# An antibody Fv against a Dermacentor F-box protein

A surface rich in glycine and alanine offers few side chains to grip. This site on F-box only protein 41-like, from Dermacentor, mixed such small residues with nonpolar patches and scattered polar groups, mostly on helices. The problem was to cover it closely without leaving polar atoms unpaired.

Target sequence, possibly a single domain: MLGKCWPELQVLCIGGRNLTLASLCCILRSCVNLSSFEIDRGRDIDEGSAAVLAEAGLQRIQQLYLTHTVISPGAVMILHGGCPRLKNISVVLHRRDFDSSSAFSNFVAGFRALQQTAPFDTFVRLGFTDEQEYLAEEKK

Starting antibody Fv: VH: QVQLQQSGPELVRPGVSVKISCKGSGYNFQQSLIHWVKQSHAESLEWIGVIIPIFHYANYNQKFKDKATMTVDISSSTAYLELARLTSEDSAIYYCARRDRAHRYLDYWGQGTLVTVSS VL: DIVMTQTPKFLLVSAGDKVTITCKASQSITNYLTWYQQKPGQSPKLLIYYISNRYTGVPDRFTGSGYGTDFTFTISTVQAEDLAVYFCQQDTLLKITFGGGTKVEIK

The predicted pose of the binder on its target:
Amino acid sequence: MLGKCWPELQVLCIGGRNLTLASLCCILRSCVNLSSFEIDRGRDIDEGSAAVLAEAGLQRIQQLYLTHTVISPGAVMILHGGCPRLKNISVVLHRRDFDSSSAFSNFVAGFRALQQTAPFDTFVRLGFTDEQEYLAEEKK
Amino acid sequence: QVQLQQSGPELVRPGVSVKISCKGSGYNFQQSLIHWVKQSHAESLEWIGVIIPIFHYANYNQKFKDKATMTVDISSSTAYLELARLTSEDSAIYYCARRDRAHRYLDYWGQGTLVTVSS
Amino acid sequence: DIVMTQTPKFLLVSAGDKVTITCKASQSITNYLTWYQQKPGQSPKLLIYYISNRYTGVPDRFTGSGYGTDFTFTISTVQAEDLAVYFCQQDTLLKITFGGGTKVEIK
């Protein structure tokens, strides 16, 4: 990792096919003033990687944006419980990470409920990696 | 103020299922986490799993994946633990416990539900 | 899985004695260690969180220390009302694990 961190950095967007968990952790540990973090075209985030990221520095982050980066429902649970300062989150879900269509729909409804009850300056956003699958759910 | 009220004791035969309730009051039920814990004897606490009510999402200890099902009813602020195909090894006290999202400890516990599986 | 090894299993002490209970984690849990008290016939009660912070209403005689893998819980001067089973717990976000418990009896 050649990540030289600017210690005063508060906002970072990073991404690419070579972005590793170790690289993300190094950035989070080095950029201690980071409050807004975006991952673009990152590897899928599962429960284990979410827990490691939380301990590395995500627990300090107020805004997390995942763009073209899938997160599992278990990982969302980890971030919910491990990142108490998180006010704004944008996630990308994949239907295949759920046991059933109803489990997927219930989880999505939870995010929609958070959006409706969030404070004025707080956002919860959803994205879907497989838009065809999402549109098929809407037709049912 | 914060209370977790569990359903009463269960005496059941082997092979049946039981469903335990845990009603939360005095806090924001849907944004807190509910953990379930099994106590087989005085010096044995086992974590069964955790459920996040707003997502209807449960994460289980692998040991209990085929035994336990956790659900919630947000409108009644109630969490449920269902235990399937009971055997004598399932005889225990079952607790629900609350975890505030901001903390990594269980600050409020239900009174416990005794489940006895008899021959 | 993180194994929490709690010792001793049993203590018989006199009122006024010092009680020391240890928990060892099979791998580092940093500072995410909690101590609970369970009196006979009651549910567990939170005593100490994040190694050394006393929960609201917990008397000063209860203290905790440690970091990483080795943790200690102390009752400086045991009172009759401290008869209980004491448990440590870790939370690494993936799984909660409890220690095996320590039964403290007062003679």
């Amino acid at each position: 990792m050649l990540g030289k961190c600017w210690p005063e950095l508060q906002v970072l967007c990073i991404g690419g096919r070579n972005l590793t968990l170790a690289s993300l952790c190094c950035i989070l540990r080095s950029c201690v003033n980071l409050s807004s973090f975006e991952i673009d075209r990152g590897r899928d985030i599962d429960e284990g990687s979410a827990a490691v990221l939380a301990e590395a520095g995500l627990q300090r982050i107020q805004q997390l944006y995942l763009t073209h980066t899938v997160i599992s429902p278990g990982a969302v649970m980890i971030l919910h419980g491990g990142c108490p300062r998180l006010k704004n989150i944008s996630v990308v879900l994949h239907r295949r990470d759920f046991d059933s269509s109803s489990a997927f729909s219930n989880f999505v409804a939870g995010f929609r409920a958070l959006q409706q009850t969030a404070p004025f300056d707080t956002f919860v956003r959803l994205g879907f990696t497989d838009e065809q699958e999402y549109l098929a759910e809407e037709k049912k | 103020q914060v209370q977790l009220q569990q359903s009463g004791p269960e005496l059941v035969r082997p092979g049946v299922s039981v469903k335990i309730s845990c009603k939360g009051s005095g806090y924001n039920f849907q944004q807190s986490l509910i953990h379930w814990v099994k106590q087989s004897h005085a010096e044995s606490l086992e974590w069964i799993g955790v459920i996040i009510p707003i997502f209807h999402y449960a994460n289980y200890n692998q040991k209990f994946k085929d035994k336990a099902t956790m659900t919630v009813d947000i409108s009644s602020s109630t969490a449920y633990l269902e235990l399937a195909r009971l055997t004598s090894e399932d005889s225990a006290i079952y607790y629900c416990a609350r975890r505030d999202r901001a903390h990594r400890y269980l600050d409020y516990w239900g009174q416990g539900t005794l489940v006895t599986v008899s021959s | 899985d993180i194994v929490m090894t709690q010792t001793p299993k049993f203590l018989l002490v006199s009122a006024g004695d010092k009680v020391t209970i240890t928990c060892k984690a099979s791998q580092s849990i940093t500072n995410y260690l909690t101590w609970y008290q369970q009196k006979p016939g009651q549910s567990p009660k939170l005593l100490i969180y994040y190694i050394s912070n006393r929960y609201t209403g917990v008397p000063d005689r209860f203290t905790g220390s440690g970091y990483g893998t080795d943790f200690t819980f102390t009752i400086s001067t045991v009172q009759a009302e401290d008869l209980a089973v004491y448990f440590c717990q870790q939370d690494t976000l993936l799984k909660i694990t409890f220690g095996g418990g320590t039964k403290v009896e007062i003679k």

All structures and binding changes were computed, and none was confirmed by measurement. Numbering runs sequentially along each chain, not by an antibody scheme. Binder residues are marked heavy or light, and all others belong to the target. Each mutant was built from and compared with the reference, the best design up to that point.

## Heavy CDR3

Relative to the starting design, glutamine in place of heavy Arg101 and isoleucine in place of heavy Ala102 made a much poorer predicted binder. The arginine had lain against His80 and hydrogen-bonded to the backbone of His80, Cys83 and Pro84, while the alanine only grazed Pro84. The mutant could not be placed reliably on the target. Glutamine is shorter and uncharged, so it may have failed to replace those bonds, though either mutation could have been responsible.

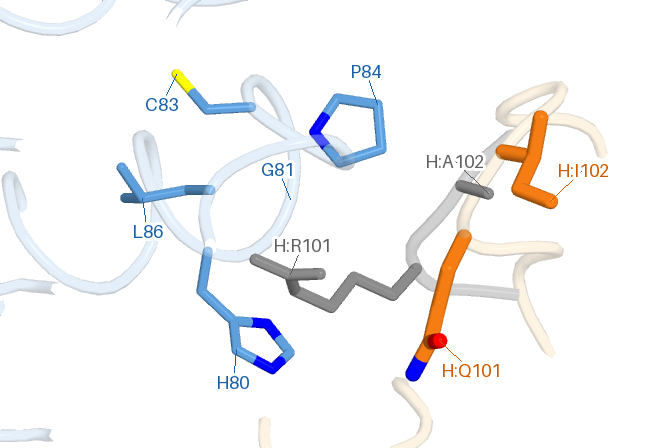
Glutamine at heavy 101 and isoleucine at heavy 102, overlaid on the reference pose near target His80, Cys83 and Pro84, with old side chains gray, new ones orange and target residues blue. Throughout, dashed lines are the polar contacts of just the one model drawn; the description keeps to bonds found in a majority of the models.

## Heavy CDR2 and the light-chain contacts

Tyrosine in place of heavy Ile52 and leucine in place of heavy Ile54 were predicted to make the Fv bind better. The tyrosine kept isoleucine's contacts with Met77 and His80 and added a hydrogen bond to the Met77 backbone. The leucine touched Gly110 and Leu114 instead of Ala113 and Leu114, and heavy Phe55 gained contact with Met77. Closer packing and the new bond plausibly helped, but the two contributions could not be separated. This mutant became the reference.

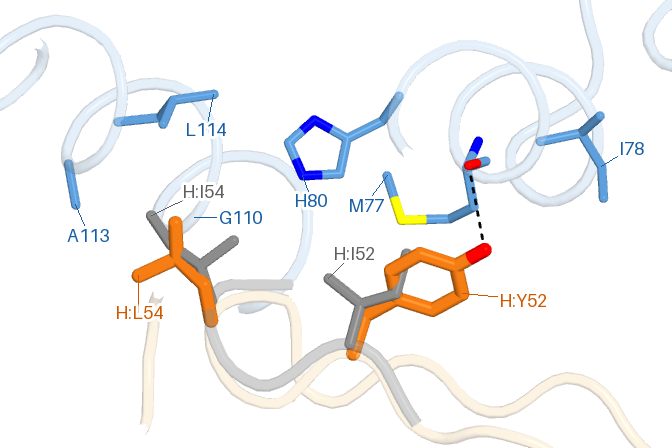
Tyrosine at heavy 52 and leucine at heavy 54, with target Met77, His80, Gly110 and Leu114.

After isoleucine in place of heavy Leu54 and proline in place of light Leu93, predicted binding was much weaker. Heavy 54 returned to its original contacts. In light CDR3, leucine had reached Ala51, Ile78 and Gly82, whereas proline touched Ala51 and Glu55, and neighbouring light Leu94 lost Gly48. Proline's short, rigid ring probably covered this nonpolar patch poorly, although the reversion may also have mattered.

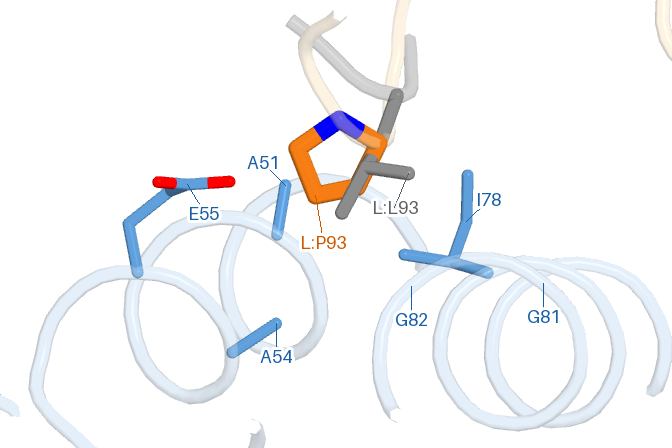
Proline at light 93, with target Ala51, Glu55, Ile78 and Gly82.

Methionine in place of heavy Arg101 and arginine in place of light Leu94 greatly weakened predicted binding. No dependable model of the complex emerged. Methionine could not donate the hydrogen bonds that heavy Arg101 had made to His80. Light Leu94 had rested against Glu47, Gly48 and Ala51, and the nearby glutamate was evidently no guarantee that a positive charge there would rescue the pair.

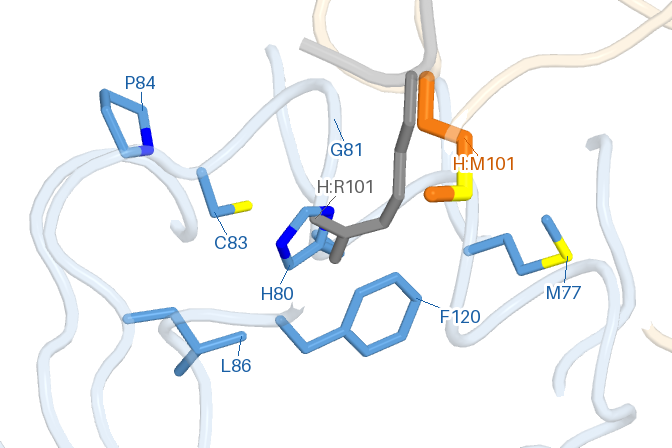
Methionine at heavy 101, with target His80, Cys83 and Pro84.

For lysine in place of heavy Tyr57 and tryptophan in place of light Tyr32, binding was expected to fall sharply. Again the mutant's position on the target was uncertain. Heavy Tyr57 had covered Pro73, Gly74, Met77 and Phe107 and hydrogen-bonded to the Gly74 backbone; light Tyr32, in CDR1, had bonded to Gln59. Lysine lacks the flat ring and tryptophan the hydroxyl, so either loss could have contributed.

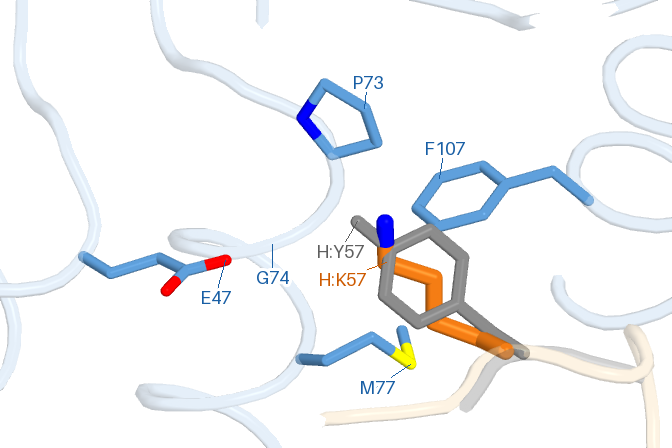
Lysine at heavy 57, overlaid on the reference pose near target Pro73, Gly74, Met77 and Phe107.

## The tip of heavy CDR2

Relative to the reference, phenylalanine in place of heavy Leu54 and tryptophan in place of heavy Phe55 made a poorer predicted binder. Both larger rings kept the old contacts and added more: phenylalanine reached His80 and Ala113, while tryptophan reached Leu114 and hydrogen-bonded to His80. However, heavy Tyr52 left Met77 for His80 and Gly81, and heavy Tyr57 lost Pro73 while gaining a bond to Glu47. The added bulk may have pushed these neighbours out of better positions.

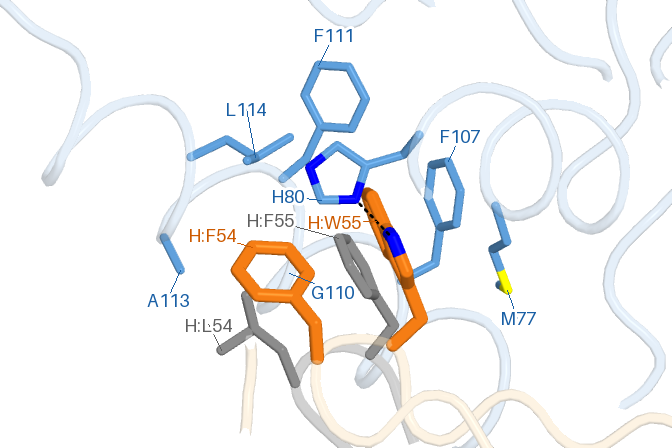
Phenylalanine at heavy 54 and tryptophan at heavy 55, with target His80, Phe107, Phe111 and Leu114.

Tyrosine in place of heavy Phe55 was predicted to make the Fv bind far worse. The ring still met His80, Phe107, Gly110 and Phe111, but lost Met77 and formed a hydrogen bond to His80. Only a hydroxyl had been added. Burying one means stripping away its water, and in this largely nonpolar pocket the new bond probably did not repay that cost.

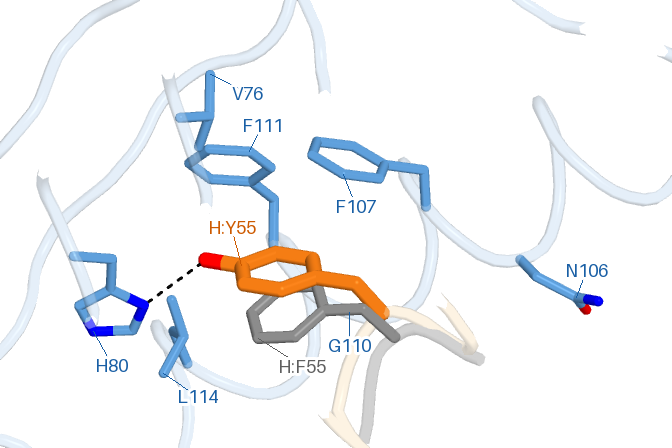
Tyrosine at heavy 55, with target His80, Phe107, Gly110 and Phe111.

## Heavy CDR1 and CDR2, and light CDR3

After phenylalanine in place of heavy Leu33, predicted binding was stronger. The leucine, in CDR1, had made no consistent contact, whereas the ring reached Met77 and Gly81. Glycine leaves room for a ring to approach the helix, which likely explains the gain. Nearby contacts shifted: heavy Tyr52 bonded to His80 instead of the Met77 backbone, and heavy Tyr57 lost its bond to Gly74. This mutant became the reference.

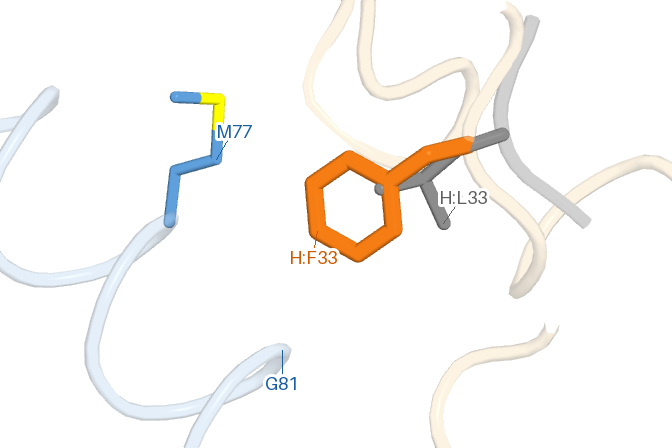
Phenylalanine at heavy 33, with target Met77 and Gly81.

Isoleucine in place of light Thr92 weakened predicted binding. Threonine had only brushed Ala51, and isoleucine made no lasting contact. Meanwhile light Leu93 lost Gly82, light Leu94 lost Glu47, and heavy Arg99 lost its bond to the Gly81 backbone. The effect was probably indirect, with the larger, nonpolar side chain altering how the loop sat.

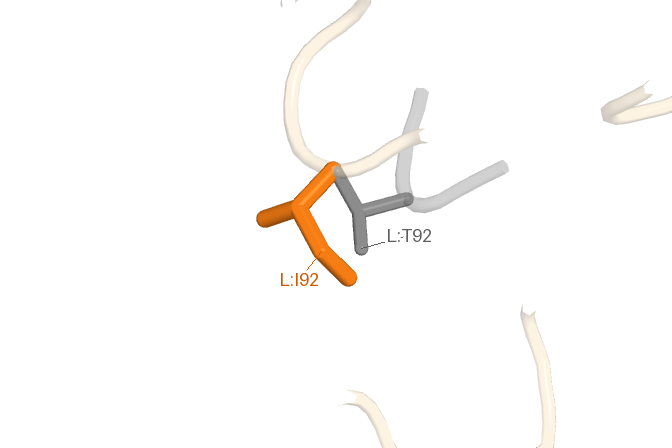
Isoleucine at light 92, with no target residue near enough to be drawn.

For glycine in place of heavy Leu54 and leucine in place of heavy Phe55, binding was expected to hold roughly level. Glycine only skimmed the surface around Gly110 and Leu114. The new leucine kept Phe107 and Phe111, gave up Val76 and Gly110, and reached Leu114, perhaps compensating for the missing side chain next door. An aromatic ring thus seemed dispensable at heavy 55, at least in this pairing. The reference was kept.

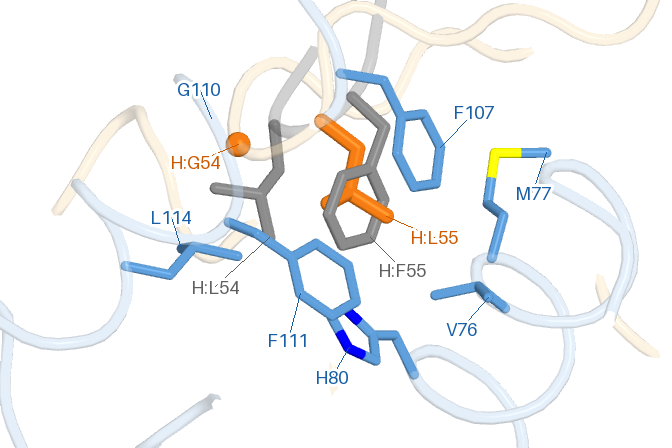
Glycine at heavy 54 and leucine at heavy 55, with target Phe107, Gly110, Phe111 and Leu114.

Relative to the reference, serine in place of light Thr92 and asparagine in place of light Ile96 made a better predicted binder. Serine just grazed Ala51 and Glu55, and light 96 had no regular target contact before or after, so direct contacts did not explain the gain. Elsewhere, heavy Tyr57 regained its Gly74 bond, heavy Phe33 traded Met77 for His80, and His80 met heavy Phe55 instead of heavy Tyr52. Both mutations were carried into the new reference.

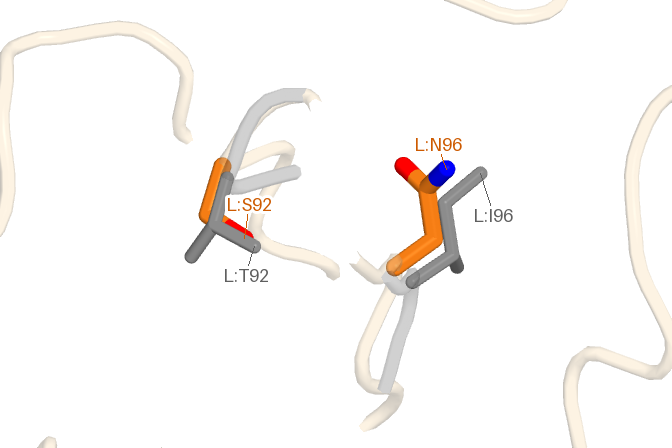
Serine at light 92 and asparagine at light 96, with no target residue near enough to be drawn.

## The heavy loops around His80 and Leu114

Leucine in place of heavy Arg101 was predicted to make the Fv bind far worse. It still touched His80, but lost Pro84 and the hydrogen bonds to the His80 and Cys83 backbone. Heavy Phe33 also lost His80, and heavy Tyr57 its Gly74 bond. This mutation isolated heavy 101. Backbone carbonyls are often left unpaired where a helix ends, and arginine's long, positive side chain probably satisfied them here as leucine could not.

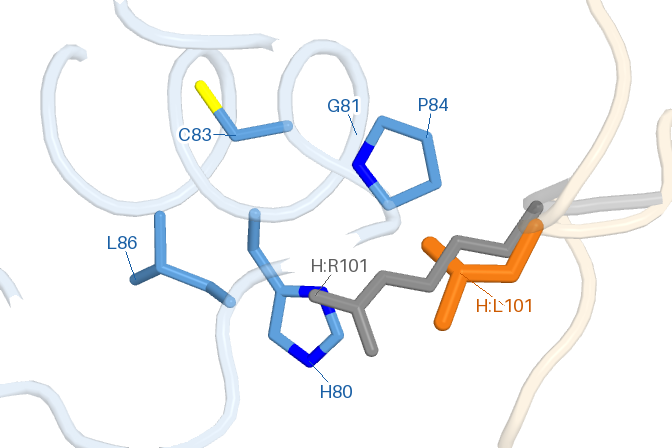
Leucine at heavy 101, with target His80, Cys83 and Pro84.

After asparagine in place of heavy Leu54, predicted binding was much weaker. Leucine had covered Gly110, Ala113 and Leu114, but asparagine lay against Pro119 instead. Heavy Phe55 lost Gly110 and Phe111, and heavy His56 lost Asn106. Since glycine had been tolerated alongside heavy Leu55, the trouble may have been a polar amide facing a nonpolar patch more than lost bulk.

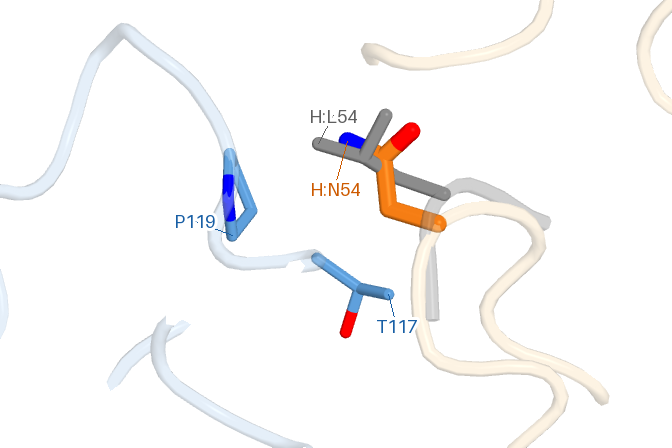
Asparagine at heavy 54 near target Thr117 and Pro119, with the reference binder overlaid on the mutant's pose.

Methionine in place of heavy Arg101 and tyrosine in place of heavy Ala102 greatly weakened predicted binding. No trustworthy pose was found. Methionine again removed the arginine's capacity to bond to the target backbone, which fitted the leucine result. Whether the bulky tyrosine also crowded Pro84, which alanine had merely brushed, remained unknown.

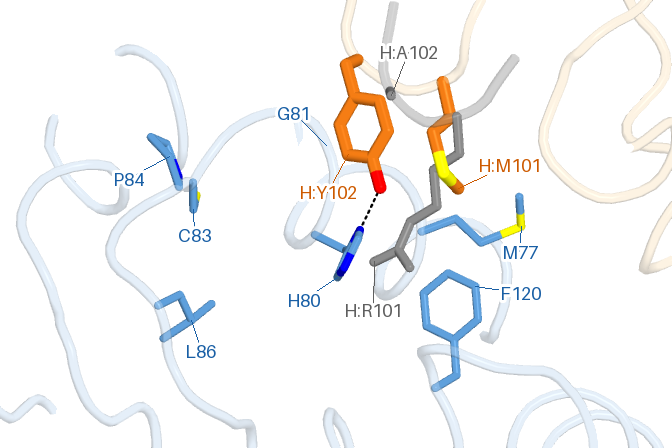
Methionine at heavy 101 and tyrosine at heavy 102, with target His80, Cys83 and Pro84.

## The whole interface

The best design differed from the start by heavy Phe33, heavy Tyr52, heavy Leu54, light Ser92 and light Asn96. It was predicted to bind far better, with a confidently modelled interface.

Its sequence: VH: QVQLQQSGPELVRPGVSVKISCKGSGYNFQQSFIHWVKQSHAESLEWIGVIYPLFHYANYNQKFKDKATMTVDISSSTAYLELARLTSEDSAIYYCARRDRAHRYLDYWGQGTLVTVSS VL: DIVMTQTPKFLLVSAGDKVTITCKASQSITNYLTWYQQKPGQSPKLLIYYISNRYTGVPDRFTGSGYGTDFTFTISTVQAEDLAVYFCQQDSLLKNTFGGGTKVEIK

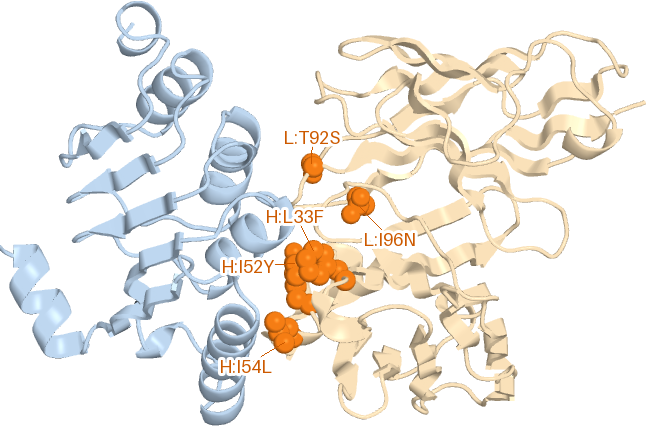
The final complex, with the target pale blue, the binder pale orange and side chains that differ from the start as orange spheres.

## What this target wants

The predictions favored arginine at heavy 101, bonding to the backbone of His80 and Cys83. Around Met77, His80 and Gly81 they favored phenylalanine at heavy 33 and, as part of a pair of mutations, tyrosine at heavy 52. The patch from Phe107 to Leu114 suited nonpolar residues of moderate size, with leucine at heavy 54 and phenylalanine at heavy 55.

Heavy Tyr57, light Tyr32, light Leu93 and light Leu94 looked worth keeping, though each was changed only alongside another residue. Serine at light 92 and asparagine at light 96 were favored together. The bond from heavy Arg99 to Gly81 and the salt bridge from heavy Arg104 to Glu55 were present in the best design but never tested directly.

The predictions argued against replacing heavy Arg101, putting asparagine at heavy 54 or tyrosine at heavy 55, enlarging both of those positions at once, and placing isoleucine at light 92.